# Swapping residues in an antibody against a Polaromonas DUF4286 family protein

Target, a DUF4286 family protein from Polaromonas: MKDAGYFYVVKFWVAPEGKTALMKWLADGHVAEVVSQPGFLWCRQLDLRQKDDKGWEAHSMIYGIESRAAFERYSADTALAAKFVEQRKSFVQFMRIERWDAPVVAAYDRPA

Starting antibody Fv, numbered sequentially along each chain: VH: EVQLVESGGGLVQPGRSLRLSCAASGFIFFLYTMHWVRQAPGKGLEWVSGIDLDFFITDYADSVKGRFTISRDNAKNSLYLQMNSLRAEDTALYYCAKNRRNFPSYNDALDYWGQGTLVTVSS VL: DIQMTQSPSSLSASVGDRVTITCRASQSNSSYLNWFQHKPGKAPKLLIYGTDDLESGVPSRFSGSGSGTDFTLTISSLQPEDFATYYCQQSYRYVPITFGQGTKLEIK

Computed backbone of the complex, before any changes:
Amino acid sequence: MKDAGYFYVVKFWVAPEGKTALMKWLADGHVAEVVSQPGFLWCRQLDLRQKDDKGWEAHSMIYGIESRAAFERYSADTALAAKFVEQRKSFVQFMRIERWDAPVVAAYDRPA
Amino acid sequence: EVQLVESGGGLVQPGRSLRLSCAASGFIFFLYTMHWVRQAPGKGLEWVSGIDLDFFITDYADSVKGRFTISRDNAKNSLYLQMNSLRAEDTALYYCAKNRRNFPSYNDALDYWGQGTLVTVSS
Amino acid sequence: DIQMTQSPSSLSASVGDRVTITCRASQSNSSYLNWFQHKPGKAPKLLIYGTDDLESGVPSRFSGSGSGTDFTLTISSLQPEDFATYYCQQSYRYVPITFGQGTKLEIK
């Protein structure tokens, strides 16, 4: 993986009723479209193996990004954001999302 | 041009209720977290409540929890504050404000504000 | 909650002066600090976001700096239109937004 200077992290919870639609949406182009944005480097999708009080499964998307500036350009793209809101409209009622963005301040690699 | 126009303020007695509205235009309303901020006479700014863009996740200042309810209607480009069990200390000019980014949660400033609607709670 | 303490509470200065206003957070965190200008009868106006980023349309004489718990707004050469009350704001995920008490900047 290329070193990222900035991280964008999405944690989401999904009810059983929305899981198939959400996972298909992520896999069938959404994640690829986000990672193709200028300055985005990669994504890792995590099964967090946790559930909330309603039994909704927790998962995470972790995006590696070159810089804060690249993230700011992405977050300012209102046409892209509106597109994503529309695409998830039929299953968004079965989701909850929390989002973080932060600069990388230190990196620790395995010693050679 | 971004515009936020608050309404619904007025004079009410303690223990009663009011509902504030904020009409938004000039931006894609449903993409933004929205907030209420108030200023009591002679005092500074106090954040009251916020509501996110997707799932209507809400948060409140401790001073209003259990009494105030924030809501939004994205089809009408409108933000609301239902204020119940009003107290004299709730007397303030109430502002509607939006997040700078279409990113819902944190590390963000309130870039546009309305002119406010006055709530006076007095016997 | 994170409390924000501004100082001074009021300040007198002349046109052309360099002015500094400070804001202290009760806890160190990774949040950015934002600065607002507020004139009577007008809506608050965002000046600085993310500690040191200048909002579009704000004159370059305004600048922000700081980290941890201590933050500063600087006006490098005060203009007649800069007499106002200034507020700092912290915003951090999962913590209620809080403002400083305000600093009233008055003409000397």

Every structure and binding outcome here is a computational prediction, not a measurement.

## Heavy leucine 31 to histidine

Q: What's the call on heavy leucine 31 to histidine: keep, cut, or indifferent?

A: Cut; predicted binding worsens. In CDR-H1, Leu31 rests against the target's helical Thr78, Ala81 and Ala82. With histidine, the antibody finds no reliable placement. A polar ring probably suits this small, mostly nonpolar patch less well.

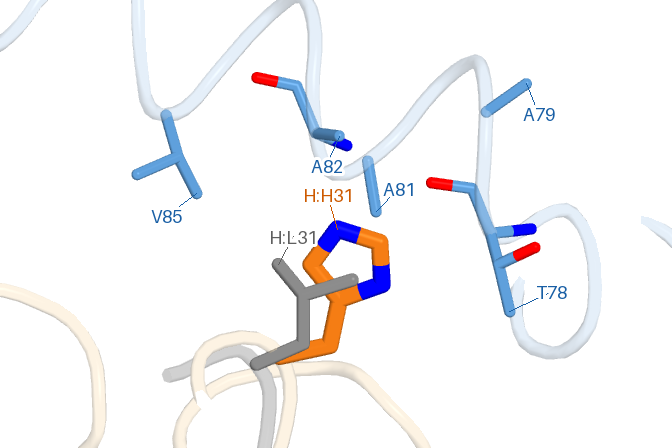
Heavy leucine 31 to histidine near target Thr78, Ala81 and Ala82, with the old side chain gray, the new one orange and target residues blue. These views use one predicted model apiece and draw its polar contacts as dashes; only those that persist from model to model count as bonds in the text.

## Heavy phenylalanine 103 to aspartate

Q: Would heavy phenylalanine 103 to aspartate disrupt binding?

A: No, predicted binding looks undisturbed. Phe103, in CDR-H3, lies against target Phe71 and Arg99. Aspartate makes no lasting contact, while heavy Arg101 picks up target Ser75. The ring seems dispensable here, but the tie leaves the parent sequence in place.

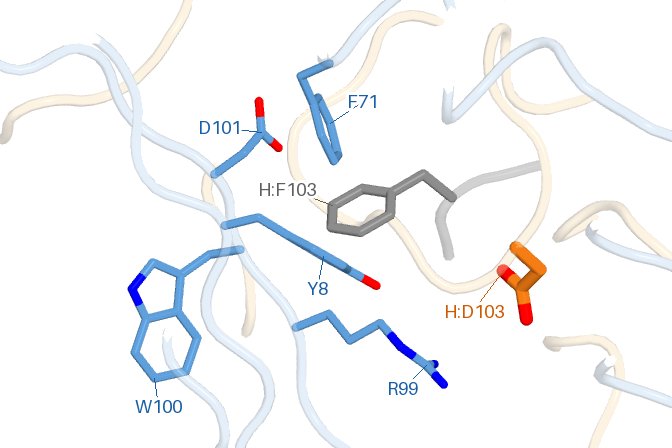
Heavy phenylalanine 103 to aspartate near target Phe71 and Arg99.

## Heavy tyrosine 106 to glutamate

Q: What's the binding outcome of heavy tyrosine 106 to glutamate?

A: A predicted reduction. Tyr106, in CDR-H3, only grazes target Arg99 and Asp101, yet the candidate's placement becomes uncertain. Such slight contacts explain little, though target Glu98 and Asp101 may repel the added negative charge.

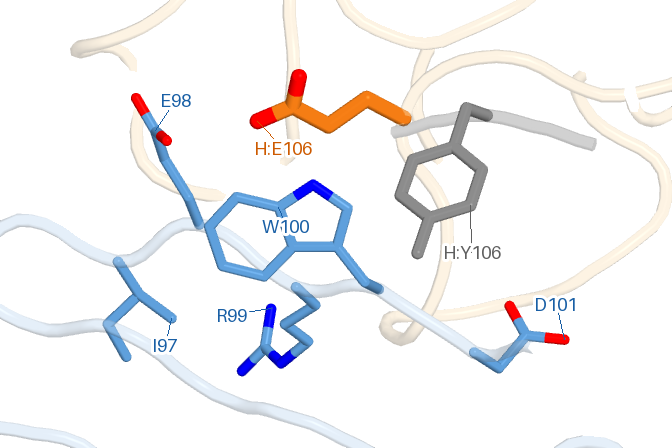
Heavy tyrosine 106 to glutamate, overlaid on the earlier pose, near target Glu98, Arg99 and Asp101.

## Heavy asparagine 102 to threonine

Q: Rate heavy asparagine 102 to threonine: helps, hurts, or neutral?

A: Neutral, as modelled. Both small polar residues hydrogen-bond from CDR-H3 to the backbone of target Ser75. Light Tyr94 gains packing against target Arg99, while heavy Arg101 loses its salt bridge to target Asp101. Asparagine stays.

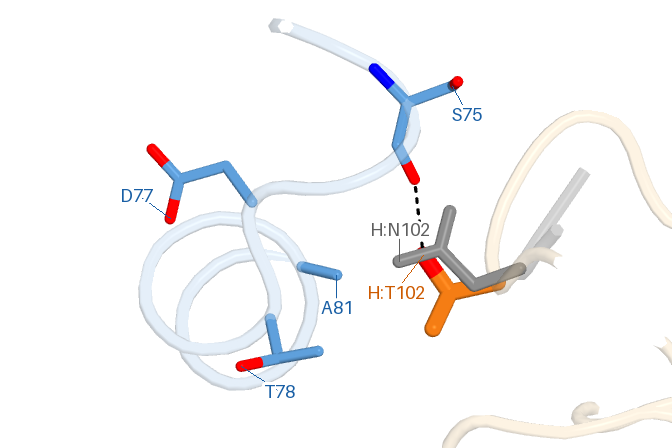
Heavy asparagine 102 to threonine near target Ser75 and Thr78.

## Heavy leucine 31 to phenylalanine, heavy aspartate 54 to asparagine, light tyrosine 94 to phenylalanine

Q: True or false: this candidate would outperform the parent sequence.

A: False, it is predicted to underperform, and has no dependable pose. The swaps enlarge Leu31, remove the charge that pairs Asp54 in CDR-H2 with target Arg88, and strip the hydroxyl from Tyr94, which lies in CDR-L3 against target Glu98 and Trp100. Any could contribute.

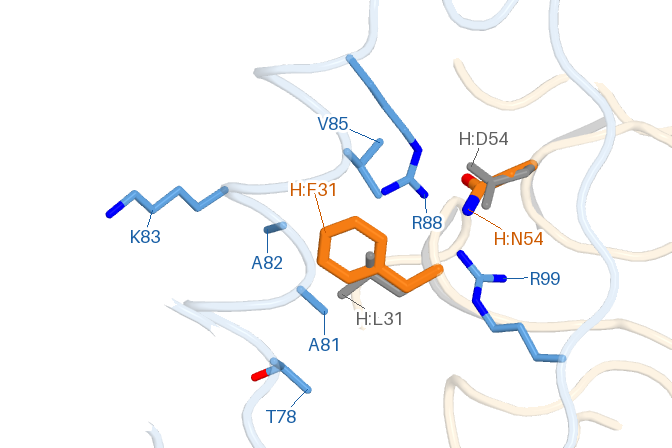
Heavy leucine 31 to phenylalanine and aspartate 54 to asparagine, overlaid on the earlier pose, near target Ala81, Ala82 and Arg88.

## Heavy aspartate 54 to methionine, phenylalanine 55 to aspartate, arginine 101 to asparagine

Q: Give me a call on these swaps: keep, cut, or indifferent?

A: Cut; computed binding worsens and no clear pose emerges. Asp54 can no longer pair with target Arg88, nor Arg101 with target Glu72 and Asp101. A charge also replaces the Phe55 ring that covers the target's hydrophobic Val92, Met95 and Ile97. All look costly, but none is tested alone.

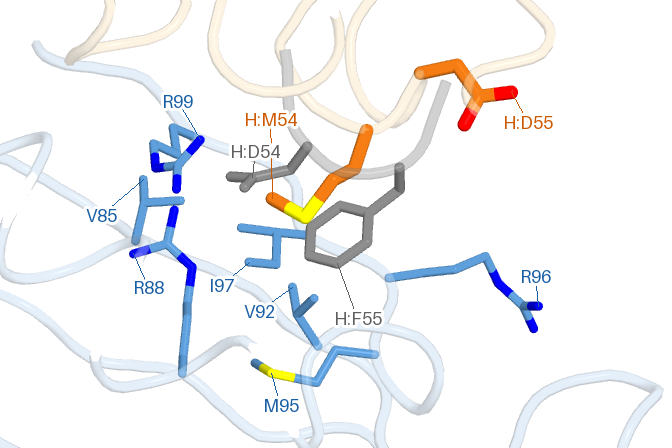
Heavy aspartate 54 to methionine and phenylalanine 55 to aspartate near target Arg88, Val92, Met95 and Ile97.

## Heavy leucine 53 to tryptophan, heavy asparagine 102 to lysine, light tyrosine 32 to arginine

Q: Would these swaps disrupt binding?

A: Yes, predicted binding suffers and the placement is unresolved. In the parent sequence, Leu53 (CDR-H2) brushes target Arg88, Asn102 bonds to target Ser75, and Tyr32 (CDR-L1) skims target Arg68 and Pro103. Added bulk or a positive charge near Arg68 might be responsible.

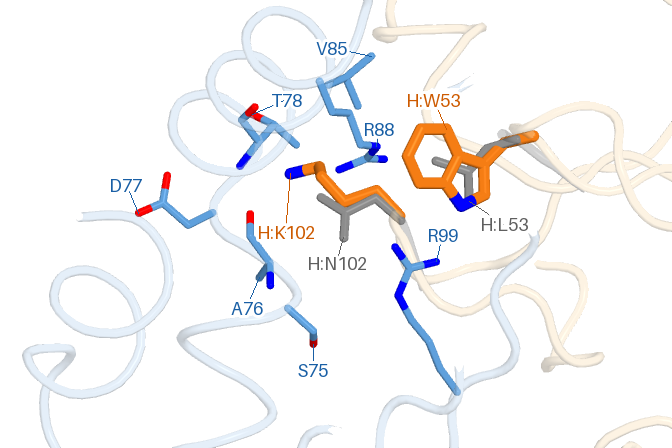
Heavy asparagine 102 to lysine and leucine 53 to tryptophan, overlaid on the earlier pose, near target Ser75 and Arg88.

## Heavy asparagine 102 to proline

Q: What does heavy asparagine 102 to proline do to binding?

A: It brings a predicted improvement, and this candidate becomes the parent sequence. The hydrogen bond to target Ser75 gives way to packing against Ser75, Ala76 and Thr78, and heavy Pro104 gains target Phe71. Proline's compact ring may fit these small residues while stiffening the loop.

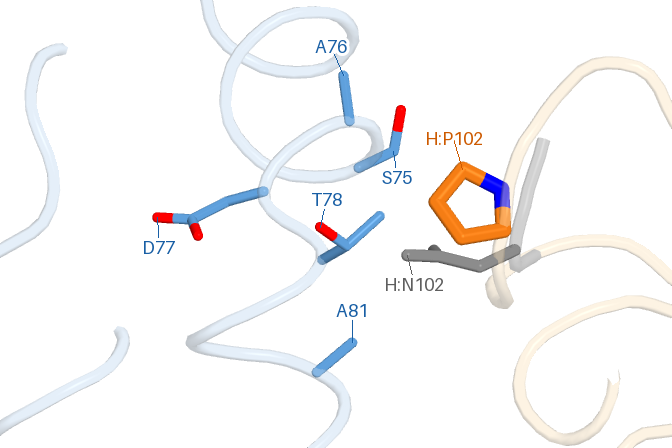
Heavy asparagine 102 to proline near target Ser75, Ala76 and Thr78.

## Heavy leucine 31 to tyrosine, heavy proline 102 to threonine, light tyrosine 94 to lysine

Q: Rate this combination: helps, hurts, or neutral?

A: It hurts badly in the prediction, leaving no trustworthy pose. Leu31 and Pro102 both lie against the target around Thr78. Tyr94 covers target Glu98, Arg99 and Trp100 and bonds to the Arg99 backbone. Threonine earlier only matched asparagine, so it probably forfeits proline's gain, but the swaps' shares cannot be separated.

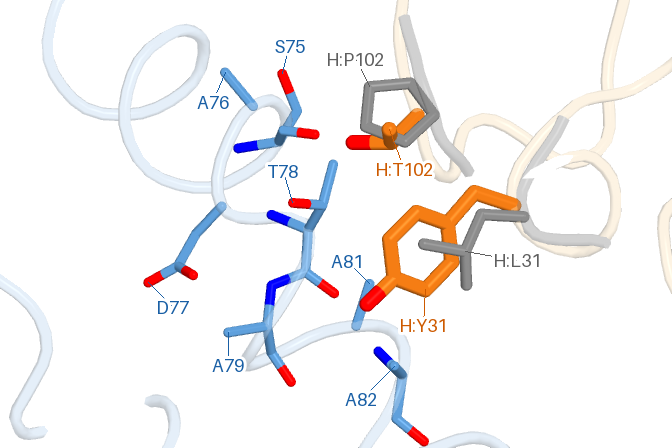
Heavy leucine 31 to tyrosine and proline 102 to threonine, overlaid on the earlier pose, near target Ser75, Thr78 and Ala82.

## Heavy tyrosine 32 to phenylalanine, arginine 101 to phenylalanine, phenylalanine 103 to valine

Q: True or false: this candidate would bind better than the parent sequence.

A: False, it is expected to bind worse. Position 32, in CDR-H1, loses a faint touch on target Thr78, and position 101 loses its salt bridges to target Glu72 and Asp101. Phe103 now sits against target Tyr74, Ser75 and Ala81, whereas valine meets Arg99, and heavy Pro104 picks up Tyr74. The lost charge pairing is a plausible but unproven cause.

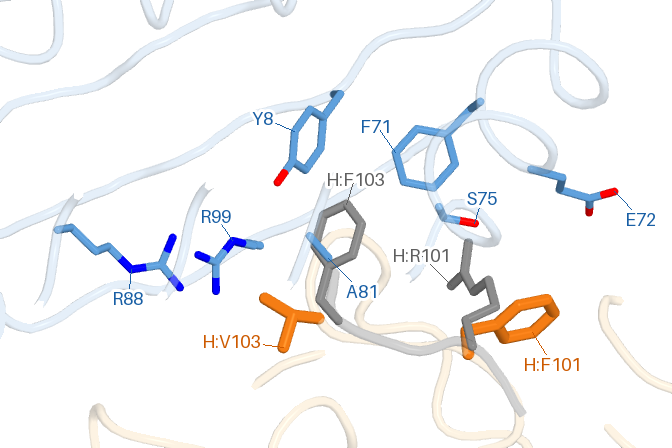
Heavy phenylalanine 103 to valine and arginine 101 to phenylalanine near target Glu72, Ala81 and Arg99.

## Heavy tyrosine 106 to valine

Q: Keep, cut, or indifferent on heavy tyrosine 106 to valine?

A: Indifferent; predicted binding is flat, so tyrosine stays. Neither residue holds a steady target contact in this setting, though heavy Arg101 loses its bridge to target Asp101. Valine's tolerance hints that glutamate's earlier problem was its charge, although the parent sequence differs.

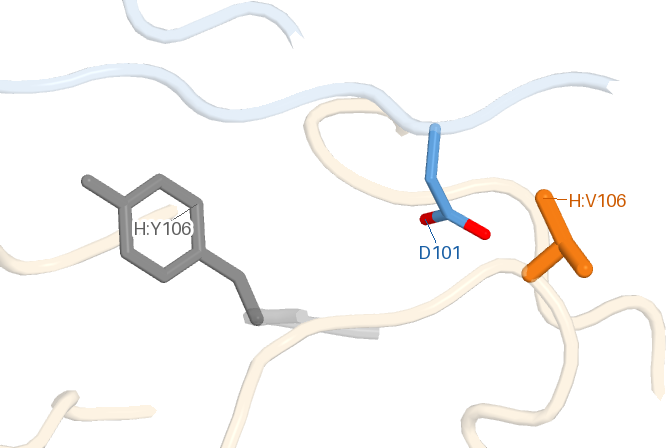
Heavy tyrosine 106 to valine near target Asp101, with the old binder overlaid on the new pose.

## Heavy leucine 31 to tryptophan

Q: Would heavy leucine 31 to tryptophan disrupt binding?

A: Yes, severely, according to the prediction. Leucine's fit against target Thr78, Ala81 and Ala82 is replaced by no convincing placement at all. Every ring tried here, alone or with other swaps, fares worse, suggesting that this patch prefers leucine's size and shape.

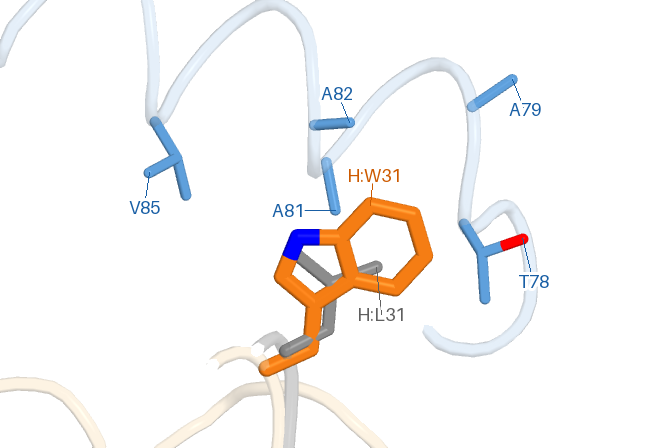
Heavy leucine 31 to tryptophan near target Thr78, Ala81 and Ala82.

## Heavy leucine 53 to phenylalanine, aspartate 54 to glutamate, phenylalanine 103 to methionine

Q: What's the binding outcome of these swaps?

A: A large predicted improvement, giving a new parent sequence. Leu53 only skims the target, whereas Phe53 lies against target Arg99. Glu54 gives up aspartate's current salt bridge to Arg99, but keeps the Arg88 bridge and Val92 contact and adds packing along Arg88. Position 103 moves from target Tyr74, Ser75 and Ala81 to Ala81 and Val85, a nonpolar surface suited to flexible methionine.

Heavy Phe55 also gains target Val92, Met95 and Arg96, while heavy Pro104 leaves target Phe71 and light Tyr94 loses its Arg99 hydrogen bond. Better packing may explain the gain, but the credit belongs to the trio.

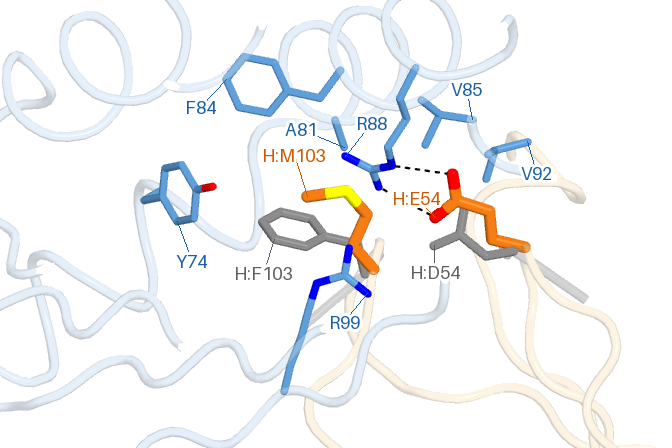
Heavy phenylalanine 103 to methionine and aspartate 54 to glutamate near target Ala81, Val85, Arg88 and Val92.

## Heavy methionine 103 to arginine

Q: Rate heavy methionine 103 to arginine: helps, hurts, or neutral?

A: Hurts, as modelled, so methionine stays. Arginine keeps target Ala81, loses Val85, and hydrogen-bonds to Tyr74, the Asp77 backbone and, through its own backbone, Arg99. However, heavy Ser105 loses its hold on target Arg99 and Asp101, and heavy Tyr106 loses the backbone bond it now makes with Arg99. New bonds from Tyr106 to Asp101 and light Tyr94 to Arg99 apparently do not compensate.

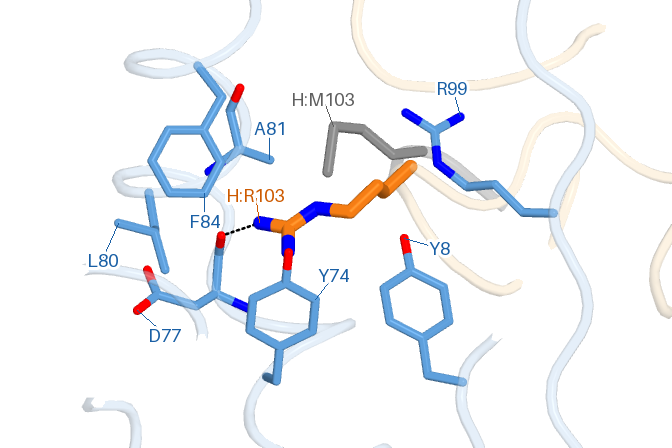
Heavy methionine 103 to arginine near target Tyr74, Asp77, Ala81 and Arg99.

## Heavy arginine 100 to leucine, heavy tyrosine 106 to threonine, light tyrosine 49 to phenylalanine

Q: True or false: this candidate would outperform the parent sequence.

A: False, it is predicted to fall behind. Leucine cannot replace the salt bridge from Arg100 in CDR-H3 to target Glu72. Thr106 only grazes target Arg99, losing tyrosine's backbone bond there and its packing on Trp100. Framework position 49 loses faint contacts with target Arg68 and Glu72.

Heavy Met103 and Ser105 also shed contacts, while heavy Pro104 and light Tyr94 regain some. The weakened CDR-H3 grip probably matters, though no swap is isolated.

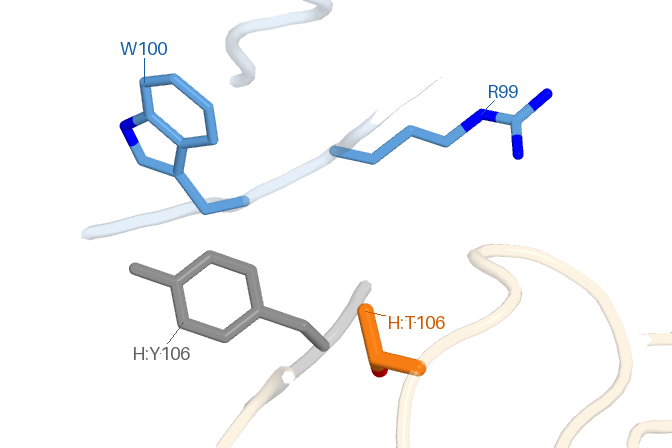
Heavy tyrosine 106 to threonine near target Arg99 and Trp100.

## Heavy serine 105 to threonine

Q: Give me a call on heavy serine 105 to threonine: keep, cut, or indifferent?

A: Keep; predicted binding improves. This CDR-H3 position retains its hydrogen bond to target Asp101 and its packing against Arg99 and Trp100, and now also nestles against Tyr8 and Asp101. Light Tyr32 gains a hydrogen bond to target Tyr6. Threonine's extra methyl likely fills space while preserving the useful hydroxyl.

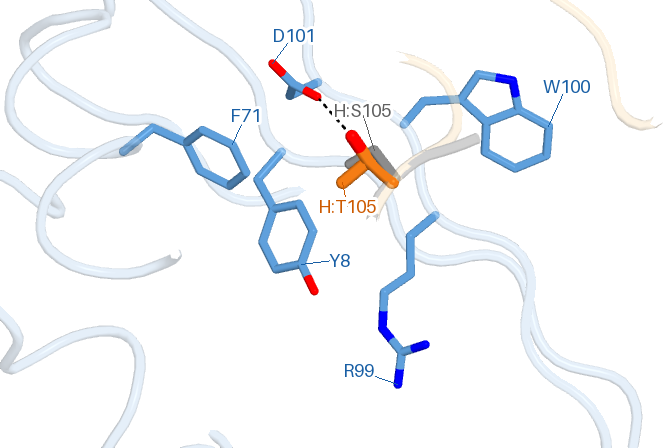
Heavy serine 105 to threonine near target Tyr8, Arg99, Trp100 and Asp101.

## The best design and what the target wants

The best design carries heavy Phe53, Glu54, Pro102, Met103 and Thr105, with the light chain unchanged. It is predicted to bind far better than the start, with a confidently modelled interface.

Its sequence: VH: EVQLVESGGGLVQPGRSLRLSCAASGFIFFLYTMHWVRQAPGKGLEWVSGIDFEFFITDYADSVKGRFTISRDNAKNSLYLQMNSLRAEDTALYYCAKNRRPMPTYNDALDYWGQGTLVTVSS VL: DIQMTQSPSSLSASVGDRVTITCRASQSNSSYLNWFQHKPGKAPKLLIYGTDDLESGVPSRFSGSGSGTDFTLTISSLQPEDFATYYCQQSYRYVPITFGQGTKLEIK

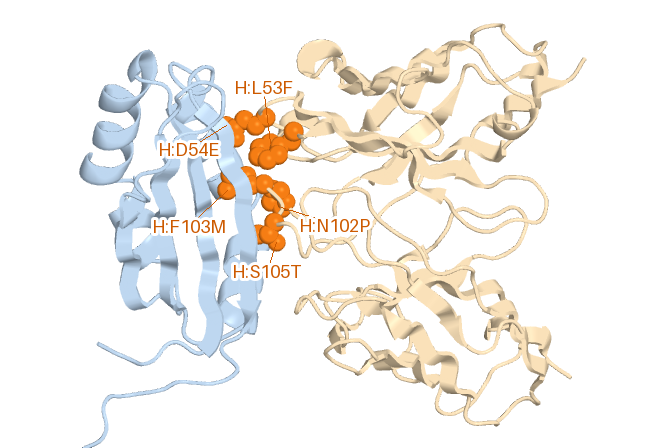
The final complex, with the target pale blue, the binder pale orange and side chains that differ from the start as orange spheres.

Along the target's helical surface from Ser75 to Val85, the predictions favor nonpolar side chains: leucine at heavy 31, proline at 102 and methionine at 103, with heavy Phe30 against Val85.

On the strands, they favor threonine at heavy 105, bonded to target Asp101. The best design also places heavy Phe53 on target Arg99, Phe55 over Val92 and Met95 to Ile97, and Tyr106 along Glu98 to Trp100. Heavy Asn107 and light Tyr32 add hydrogen bonds.

Opposite charges complete the modelled interface: heavy Glu54 pairs with target Arg88, heavy Arg100 and Arg101 with Glu72, and light Asp52 and Asp53 with Arg68.

The predictions argue against histidine or large aromatics at heavy 31, glutamate at 106 and arginine in place of Met103. Neutralizing heavy 54, 100 or 101 also looks risky, though that evidence comes only from combined swaps.